# Reading a Mixed Surface: Mutations in a Minibinder Against CheW

The surface covered here is a patchwork. Strands of the target supply greasy valines, leucines and isoleucines, with a lysine and an arginine among them, while the neighbouring loops carry several aspartates. A binder lying across it must satisfy oily ground, positive charge and negative charge within a short distance.

The target is the purine-binding chemotaxis protein CheW from Thermotogota, an adaptor that helps link chemoreceptors to the kinase CheA. The binder is a 90-residue minibinder. Every structure and every effect on binding described here is computed; nothing has been measured.

Target sequence: MAEKKEQAVAKREKIEEILSFKIGKQEFAFNVDSVELVIERAEITPVPKSRSYIEGVMNLRGRIVPVVDLTKLIHIETEADQHFENVLIVKHEGAEVGFFVNEVREVINVKESEIDTGARTDQLDQKVRGVVKRGKRLILFMDIDQIMKACEGE

Starting binder sequence: GMTKEEIEKERPEATKIVDRLLKRIFGDGVPIRFGVFYVPDEDGEINIYIIMIMEGKLYAIELPDSSEEAIEKALEDLKKNPKKYDVQNQ

The two are predicted to dock like this:
């Protein structure tokens, strides 16, 4: 079909692959390219005097990976009894961080035109790259560069 | 629907209106982070949202348009009925 040919010719029609996941009832997404794997929660070793959003570290096959609560990073409260059973491992520009999630949902292919990414640098502390709508689902597409910088304290 | 050019012209004014009305309605003492988003649905129709973090809660507020009247009505309703817009209560 001509769609693949038109996409190659159009040069500005980009497809983003995003992985959606839930924390509580809210759906978020990261670029698939940044996601290394999803694992069950392992024992988390607290790190004294770390930032509040760093819950600790875990041993991932011999590597020490910090584990972060994304909701604390973006200043959203979770339910008091919130229990995260999964960790989404992200690797981006040489840094590796785990994020607590309740559920990984699916990979979604989105066209650049389906994402409102306009003045995002001035909105929500620049951590939300855009918003994607699928039926009644409203998915916050996170800016992985800004998220990883925040994890490093920058 | 709106073009990207129309959205980018409208968003700064809508953002200023939201910022001013948030200060009037909720006061200066509450840290509020927000953004105004013009989100196409699967049919390409633009849906306008205020996405907001206030007092540890994430709110999604759909607007019929980005007029000052629509924004004011939505934010007043948020103040009176916050659970209606809290994404964790959906």
């Amino acid at each position: 079909m001509a769609e693949k040919k038109e996409q190659a010719v159009a040069k500005r029609e980009k497809i983003e692959e995003i992985l959606s996941f839930k924390i509580g009832k809210q759906e978020f997404a990261f670029n698939v390219d940044s996601v290394e794997l999803v694992i069950e929660r392992a024992e988390i070793t607290p790190v004294p005097k770390s930032r509040s959003y760093i819950e600790g570290v875990m041993n991932l096959r011999g590597r020490i990976v910090p584990v972060v609560d994304l909701t604390k990073l973006i200043h959203i409260e979770t339910e008091a009894d919130q229990h995260f059973e999964n960790v989404l491992i992200v690797k981006h520009e040489g840094a590796e961080v785990g994020f607590f999630v309740n559920e990984v949902r699916e990979v979604i292919n989105v066209k650049e035109s389906e994402i409102d990414t306009g003045a995002r640098t001035d909105q929500l502390d620049q951590k939300v790259r855009g918003v994607v709508k699928r039926g009644k689902r409203l998915i916050l597409f996170m800016d992985i560069d800004q998220i990883m910088k925040a994890c490093e304290g920058e | 629907g709106m073009t990207k050019e129309e959205i980018e012209k409208e968003r700064p004014e809508a953002t200023k209106i939201v910022d001013r009305l948030l200060k009037r309605i909720f006061g200066d003492g509450v840290p509020i982070r927000f953004g105004v988003f013009y989100v196409p649905d699967e049919d390409g129709e633009i849906n306008i949202y205020i996405i907001m973090i206030m007092e540890g809660k994430l709110y999604a507020i759909e607007l019929p348009d980005s007029s000052e009247e629509a924004i004011e009505k939505a934010l007043e309703d948020l103040k009176k009925n916050p659970k209606k817009y809290d994404v964790q209560n959906q």

On the target, Val131, Lys133, Leu138 and Leu140 lie in strands, and Asp116, Asp122, Leu124 and Asp125 lie in loops. The starting binder meets them mainly with its first strand. There, binder Arg33 forms a salt bridge with target Asp125, Phe37 reaches Leu124 and Val131, and Val39 rests against Val131 and Lys133. From helix 1, binder Arg11 pairs with target Asp116. Leu58, in strand 3, covers target Gln26, Ile76 and Leu140, and the binder's tail lies near target Lys25.

Each round mutates the parent sequence, which is the best-predicted binder so far. A mutation is carried forward only if the prediction improves.

## Round 1: V39Q

Val39 sits in the binder's first strand, where its side chain lies against target Val131 and Lys133. The mutation replaces it with glutamine, which is longer and polar.

Against the parent sequence, V39Q is predicted to leave the binder a much poorer binder. In the model, Gln39 hydrogen-bonds to the backbone of target Val131, but the valine's packing is gone, and binder Ile51 also loses its contact with target Leu124. The likely reason is that a polar side chain is a poor substitute for a greasy one beside Val131. The parent sequence stays as it was.

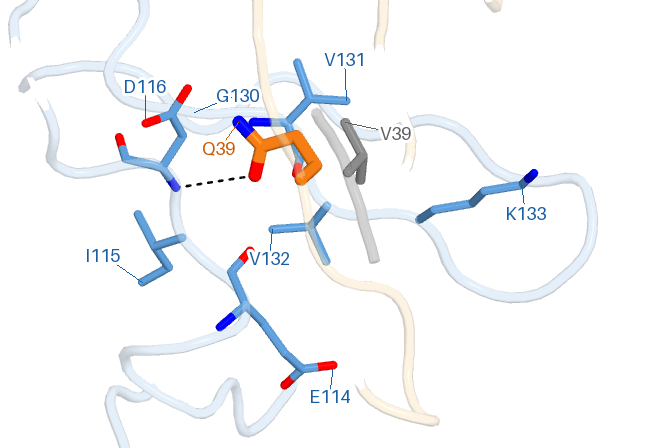
Close-up of V39Q, with the old side chain in gray, the new one in orange and target residues including Val131 and Lys133 in blue. Each close-up shows one of several predicted models, with close polar atoms joined by dashes; only those that persist from model to model count as bonds in the text.

## Round 2: V39R

The same binder position now receives arginine, which is long and positively charged. The valine it replaces touches target Val131 and Lys133.

If one word had to sum up the predicted effect of V39R, it would be "worse", and by a wide margin. Yet Arg39 gains contacts: it hydrogen-bonds to the backbone of target Val131 and Lys133 and lies against Val131, Val132 and Lys133. It also comes close to target Arg134, and like charges repel, which probably offsets what the longer side chain picks up. The parent sequence is kept.

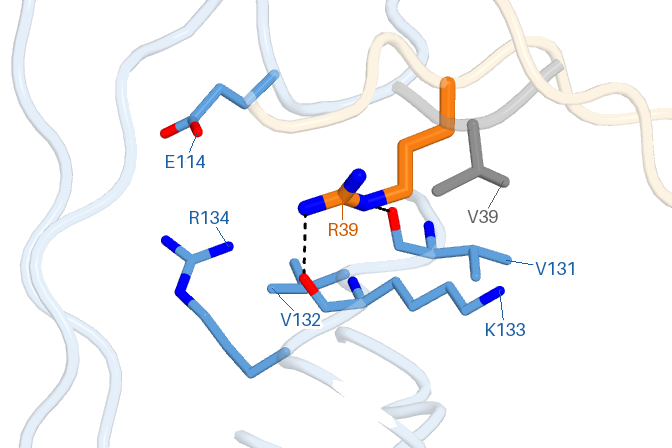
Close-up of V39R beside target Val131, Val132, Lys133 and Arg134.

## Round 3: G35A

Gly35, also in the first strand, has no side chain and makes only marginal contact with target Gln123 and Leu124. Alanine adds a single methyl group.

G35A vs. the parent sequence: equivalent, by prediction. Ala35 now rests on target Leu124, and binder Phe37 gains a contact with target Ala119. The added greasy surface is small, which may be why the predicted change is negligible. The mutation is not carried forward.

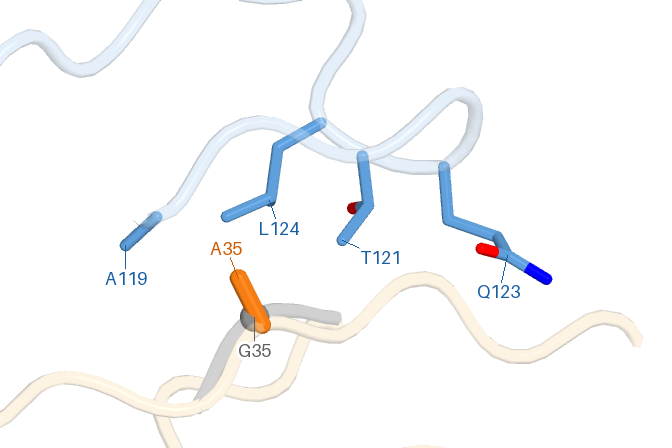
Close-up of G35A near target Gln123 and Leu124.

## Round 4: E42A/A60L/V87L

Three binder positions change together. Glu42, in a loop, lies against target Arg134; Ala60, in strand 3, just grazes target Leu138; Val87, in the C-terminal loop, covers target Gln26. The mutations remove the acid at 42 and enlarge the greasy side chains at 60 and 87.

Against the parent sequence, E42A/A60L/V87L is predicted to leave the binder a much poorer binder. The model does not settle on a trustworthy arrangement of the two proteins, so no new contacts can be described. Nor can the loss be assigned to any one of the three changes. The parent sequence stands.

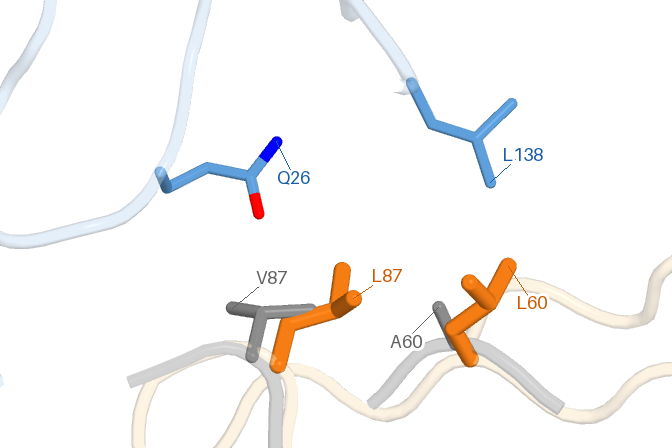
Close-up of V87L and A60L from the triple mutant, with target Gln26 and Leu138.

## Round 5: Y38W

Tyr38 lies in the first strand, and its listed contact is a hydrogen bond from its own backbone to target Asp116. Tryptophan keeps the aromatic character but brings a larger ring system and no hydroxyl.

In a word, the predicted effect of Y38W is "better". The backbone hydrogen bond to Asp116 remains, while nearby binder Glu8 gains a contact with target Gly118 and Arg11 loses one there. These small exchanges do not explain the gain; the larger aromatic surface may contribute, but no contact shows it directly. Trp38 is carried forward into the parent sequence.

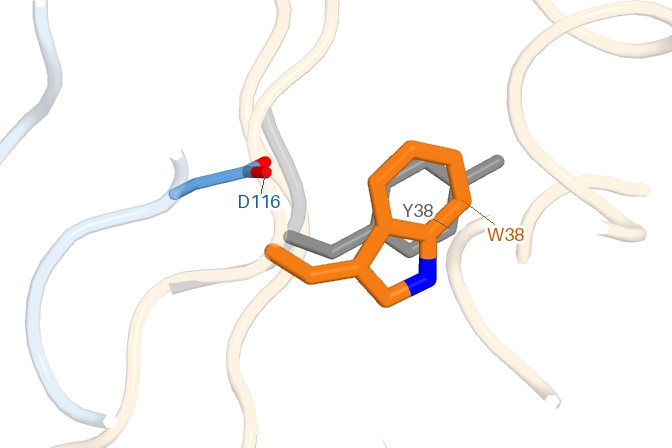
Close-up of Y38W beside target Asp116.

## Round 6: Q88P

Gln88 is in the binder's C-terminal loop. Its side chain hydrogen-bonds to the backbone of target Lys25 and also rests against that lysine. Proline cannot offer the same polar group.

Q88P vs. the parent sequence: equivalent, by prediction. Pro88 keeps only faint contact with target Lys25 and Lys136. The glutamine's hydrogen bond therefore seems to contribute little to predicted binding. Gln88 remains in the parent sequence.

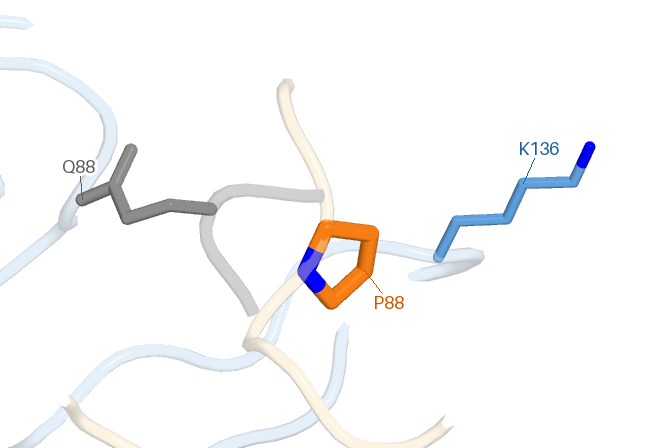
Close-up of Q88P near target Lys136, with the old binder laid onto the new pose.

## Round 7: Q90A

Gln90 is the binder's last residue, and it only skims target Lys25. Alanine shortens it and removes its polar group.

Against the parent sequence, Q90A is predicted to leave the binder essentially unchanged. Ala90 still skims Lys25, although binder Glu8 loses its contact with target Gly118. A side chain that touches so little has little to lose, which fits the flat result. The parent sequence keeps Gln90.

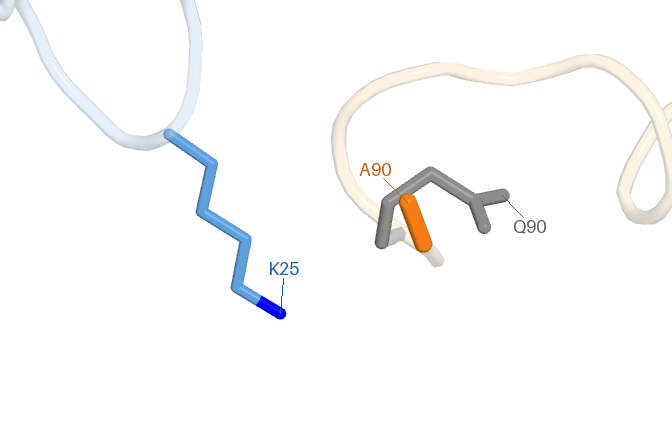
Close-up of Q90A at target Lys25.

## Round 8: F34Q/E42A/I51V

This round again combines three mutations. Binder Phe34, in the first strand, pairs backbone to backbone with target Leu124. Glu42 contacts target Arg134 and hydrogen-bonds to the backbone of Gly135. Ile51, in strand 2, packs against Leu124.

The word for the predicted effect of F34Q/E42A/I51V is "worse". Gln34 keeps the backbone pairing and Val51 still meets Leu124, but Ala42 has no lasting contact with the target. The lost contacts at position 42 are the clearest change and may contribute, though the combination prevents firm credit or blame. The parent sequence is unchanged.

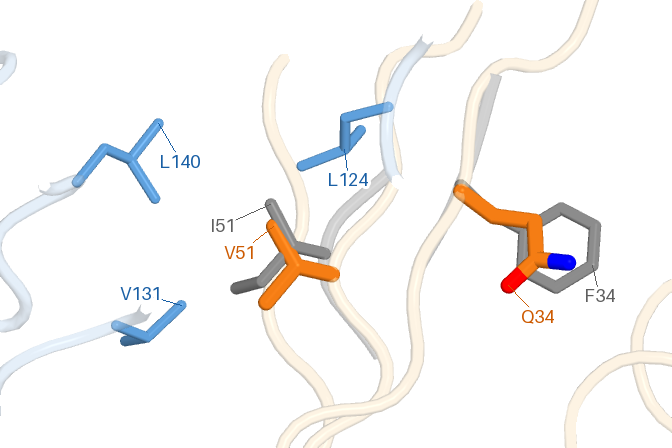
Close-up of I51V and F34Q from the triple mutant, with target Leu124, Val131 and Leu140.

## Round 9: G35S/W38Y/N47S

Gly35 barely meets target Gln123 and Leu124, and Trp38 holds target Asp116 through its backbone. Asn47, in strand 2, lightly brushes target Lys133. The mutations put serine at 35 and 47 and return position 38 to tyrosine.

G35S/W38Y/N47S vs. the parent sequence: weaker, by prediction. Both serines gain hydrogen bonds, Ser35 to target Asp122 and Ser47 to Lys133, and Tyr38 keeps the backbone bond to Asp116. Elsewhere, binder Phe34 loses its backbone pairing with Leu124, and Arg33 loses its hydrogen bond to His75. These losses may outweigh the new polar contacts, but three mutations are entangled here. None is carried forward.

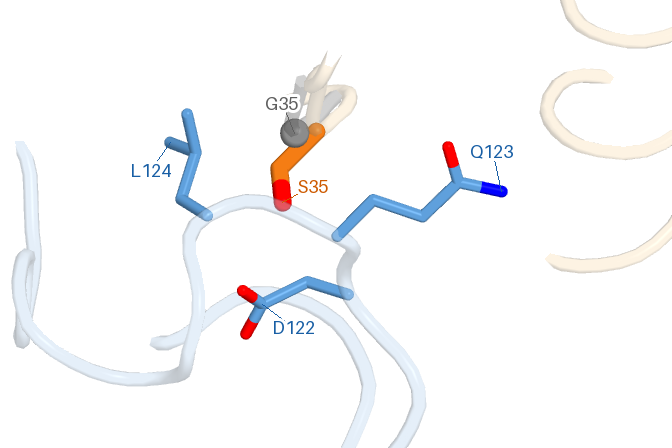
Close-up of G35S from the triple mutant, with target Asp122, Gln123 and Leu124.

## Round 10: Q88E

Position 88 returns, this time with glutamate. The parent Gln88 hydrogen-bonds to the backbone of target Lys25 and packs against it. Glutamate is similar in size but carries a negative charge.

Against the parent sequence, Q88E is predicted to leave the binder a better binder. Glu88 keeps both contacts with Lys25 and adds a hydrogen bond to target Gln26, although it also sits near the like charge of target Glu79. A negative charge beside a lysine is probably favorable enough to outweigh that repulsion. Glu88 joins Trp38 in the parent sequence.

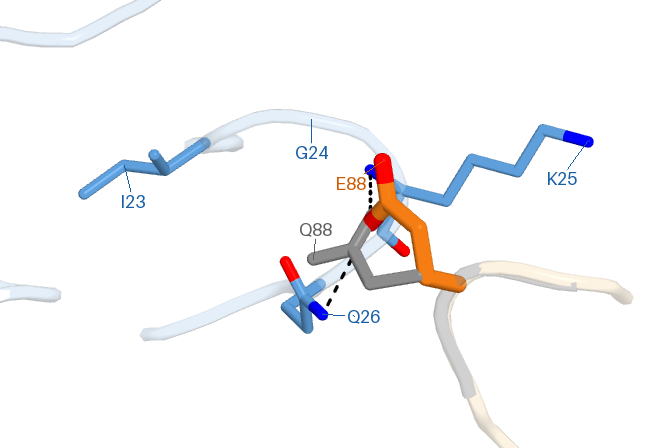
Close-up of Q88E near target Gly24, Lys25 and Gln26.

## Round 11: L58F

Leu58, in the binder's third strand, covers target Gln26, Ile76 and Leu140. Phenylalanine is also greasy, but it is bulkier and aromatic.

"Worse" is the word for the predicted effect of L58F, and the drop is large. Phe58 keeps all three contacts and adds target Phe28, so the local contacts do not account for the result. Binder Phe37 does lose its contact with Leu124, and the larger ring may simply suit the site less well than leucine. The parent sequence keeps Leu58.

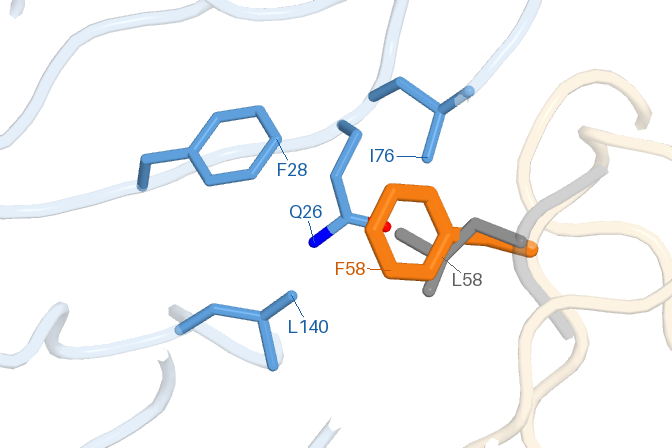
Close-up of L58F among target Gln26, Phe28, Ile76 and Leu140.

## Round 12: F37W/Y49A/V87Y

Phe37, in the first strand, reaches target Gln123, Leu124, Val128, Gly130 and Val131. Tyr49, in strand 2, hydrogen-bonds to target Lys133 and packs on Leu138. Val87 covers target Gln26. The mutations enlarge positions 37 and 87 and cut position 49 back to alanine.

F37W/Y49A/V87Y vs. the parent sequence: much weaker, by prediction. Trp37 and Tyr87 both make new contacts, including hydrogen bonds to the target's backbone, but Ala49 has no lasting contact. The whole binder shifts, and Arg33 loses its salt bridge with target Asp125. Losing that charge pair plausibly hurts, but the shift makes it impossible to separate the three mutations. The parent sequence remains.

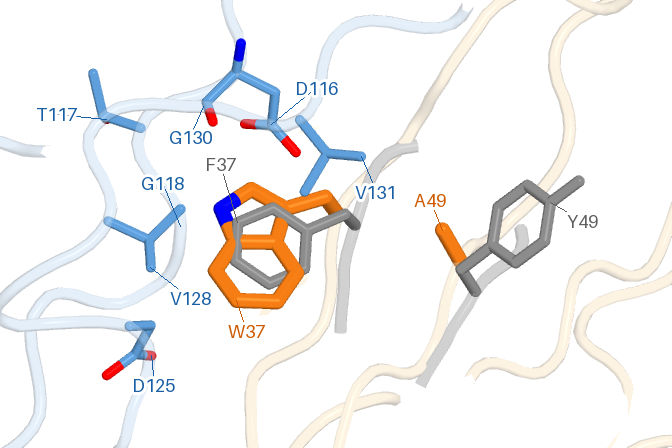
Close-up of F37W and Y49A from the triple mutant, with target Asp116, Asp125, Val128 and Val131.

## Round 13: F37L

Here position 37 changes alone. The parent Phe37 reaches target Gln123, Leu124, Val128, Gly130 and Val131; leucine is smaller and not aromatic, but still greasy.

Against the parent sequence, F37L is predicted to leave the binder about as good as before. Leu37 keeps Val131 and turns to target Asp116, Gly118 and Ala119 instead of the other partners. Preserving a greasy side chain may be enough here, even when its neighbours change. Phe37 stays in the parent sequence.

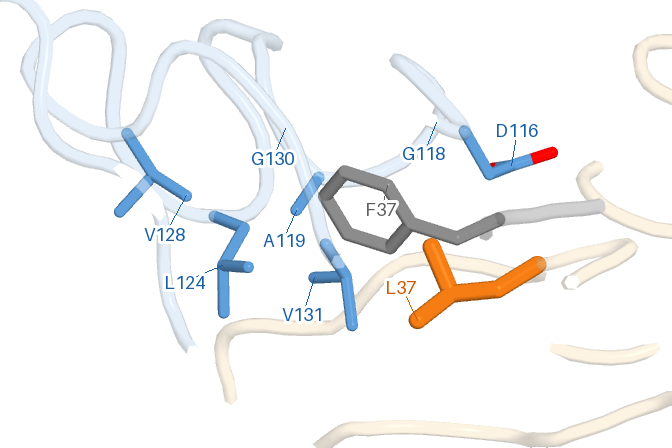
Close-up of F37L, with target Asp116, Gly118, Ala119, Leu124 and Val131.

## Round 14: L58H

Leu58 is tested again, now against histidine. The leucine's partners are target Gln26, Ile76 and Leu140, and histidine brings a polar ring.

Summed up in a word, the predicted effect of L58H is "worse", again by a wide margin. His58 gains a hydrogen bond to Gln26 and keeps Ile76, but loses Leu140. Farther away, binder Arg33 loses its salt bridge with Asp125. A polar ring is probably a poor match for the greasy part of this site. The mutation is set aside.

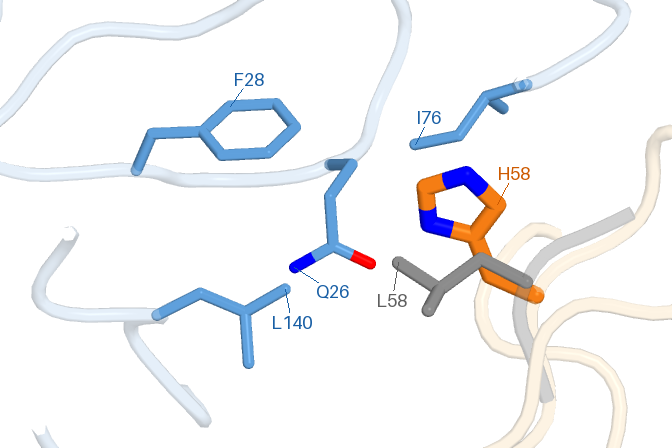
Close-up of L58H among target Gln26, Phe28, Ile76 and Leu140.

## Round 15: G35S

Serine returns at position 35, this time alone. The parent Gly35 makes only slight contact with target Gln123 and Leu124.

G35S vs. the parent sequence: weaker, by prediction. Ser35 hydrogen-bonds to target Asp122 and rests on Leu124, yet the backbone hydrogen bonds from binder Phe34 to Leu124 and from Val36 to Gln123 both disappear. The new polar contact probably does not repay those losses along the strand. Gly35 is retained.

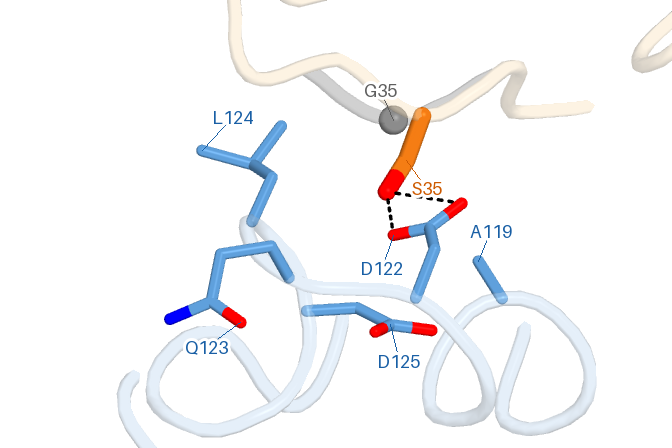
Close-up of G35S near target Asp122, Gln123 and Leu124.

## Round 16: E42F/N47D/I53M

Glu42 packs against target Arg134, Asn47 brushes target Lys133, and Ile53, in strand 2, covers target Ile76 and Leu124. The mutations replace the acid at 42 with an aromatic residue, place an acid at 47 and put a more flexible greasy chain at 53.

Against the parent sequence, E42F/N47D/I53M is predicted to leave the binder a poorer binder. Asp47 forms a salt bridge with Lys133, and Met53 keeps its partners while adding Ile74, but Phe42 finds no lasting contact. Phe34 also loses its backbone pairing with Leu124. The losses may outweigh the new charge pair, but the separate contributions remain unknown. Nothing is carried forward.

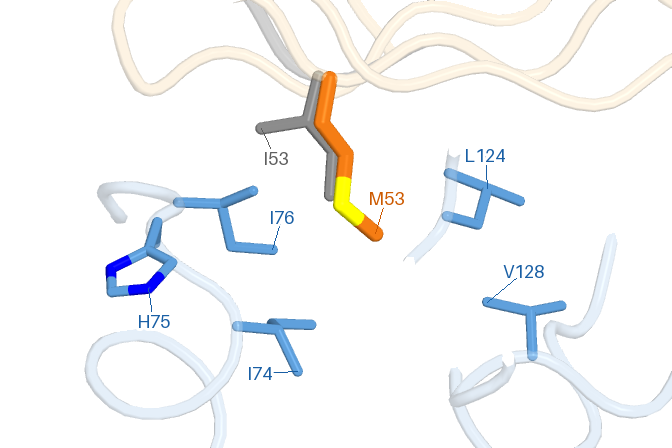
Close-up of I53M from the triple mutant, with target Ile74, Ile76 and Leu124.

## Round 17: F34W/N47D/A60N

Phe34 pairs with target Leu124 through its backbone, Asn47 brushes target Lys133, and Ala60 grazes target Leu138. The mutations introduce a larger aromatic residue at 34, an acid at 47 and a polar amide at 60.

The word for the predicted effect of F34W/N47D/A60N is "better". Trp34 keeps the backbone pairing and packs on target Asp122, Asp47 forms a salt bridge with Lys133, and Asn60 hydrogen-bonds to Gln26 while packing on Leu138. Each new side chain gains a contact, which may explain the result jointly, but no single one can claim it. All three mutations enter the parent sequence.

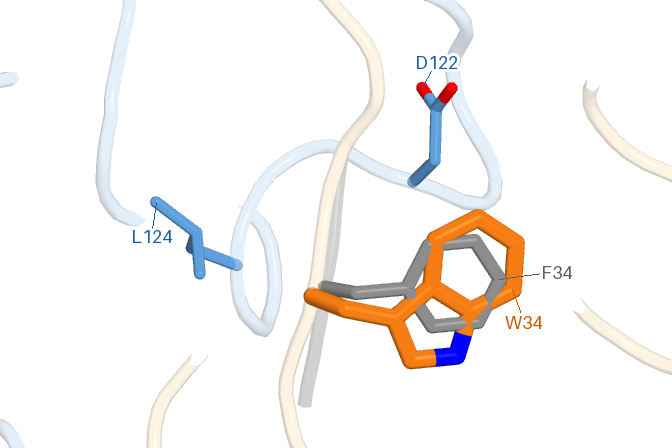
Close-up of F34W from the triple mutant, with target Asp122 and Leu124.

## Round 18: E42M

Glu42 now changes alone. In the parent sequence it packs on target Arg134 and hydrogen-bonds to the backbone of Gly135. Methionine is of similar length but uncharged.

E42M vs. the parent sequence: equivalent, by prediction. Met42 still packs on Arg134 but loses the hydrogen bond to Gly135, and binder Thr15 gains a contact with target Ala119. Keeping the packing may be enough to balance the lost polar contact. Glu42 remains.

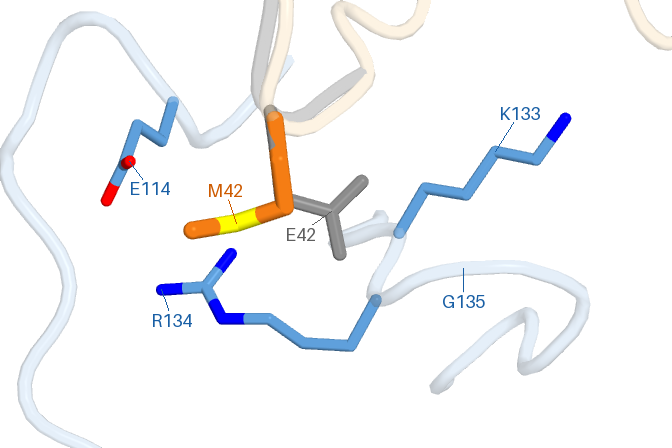
Close-up of E42M near target Lys133, Arg134 and Gly135.

## The Final Binder

The best-predicted binder is the parent sequence that emerges from the F34W/N47D/A60N round. It differs from the start by F34W, Y38W, N47D, A60N and Q88E, and is predicted to bind far better than the starting sequence.

Final binder sequence: GMTKEEIEKERPEATKIVDRLLKRIFGDGVPIRWGVFWVPDEDGEIDIYIIMIMEGKLYNIELPDSSEEAIEKALEDLKKNPKKYDVENQ

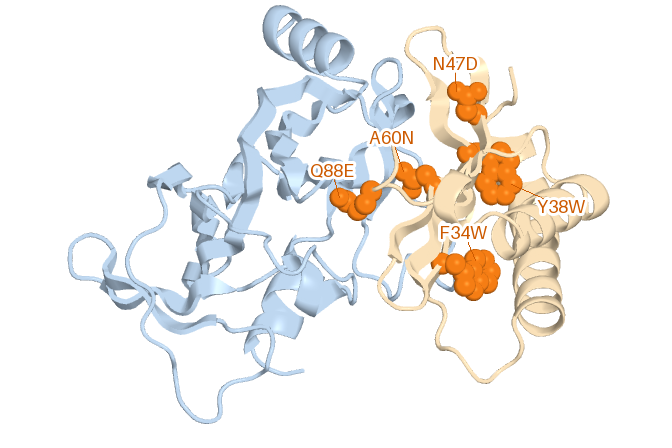
The whole final complex, with the target in pale blue, the binder in pale orange and the side chains that differ from the start as orange spheres.

## What This Target Wants from a Binder

The predictions favor a first strand that stays greasy where it meets the target's strands. Position 39 calls for valine over glutamine or arginine, beside target Val131 and Lys133. Position 37 accepts phenylalanine or leucine; tryptophan appears only in a combination that shifts the binder, so its own effect is unknown. Position 38 favors tryptophan over tyrosine, though the contacts do not say why. Position 35 tolerates glycine or alanine, while serine is best avoided despite its hydrogen bond to Asp122.

In strand 3, position 58 wants leucine: both a bulkier aromatic residue and a polar ring are predicted to cost a great deal. Nearby, asparagine at 60 belongs to a favorable combination, as do tryptophan at 34 and aspartate at 47, but none of these is proven alone. Asp47 also appears in an unfavorable combination, so its salt bridge with Lys133 is promising rather than decisive.

Charge is best matched to the local surface. Glutamate at 88 suits the neighbourhood of target Lys25, while Arg11 and Arg33 face Asp116 and Asp125 and, though never mutated here, are sensible to preserve. Position 42 accepts glutamate or methionine, both of which pack on Arg134; alanine and phenylalanine lose that contact, but only in combinations that obscure their individual effects. At the binder's end, position 90 appears permissive, at least toward alanine.

The broader lesson is that a new contact is not automatically a gain. Several mutations here add hydrogen bonds or packing and are still predicted to bind less well, so a design is better judged by what it keeps as well as by what it adds.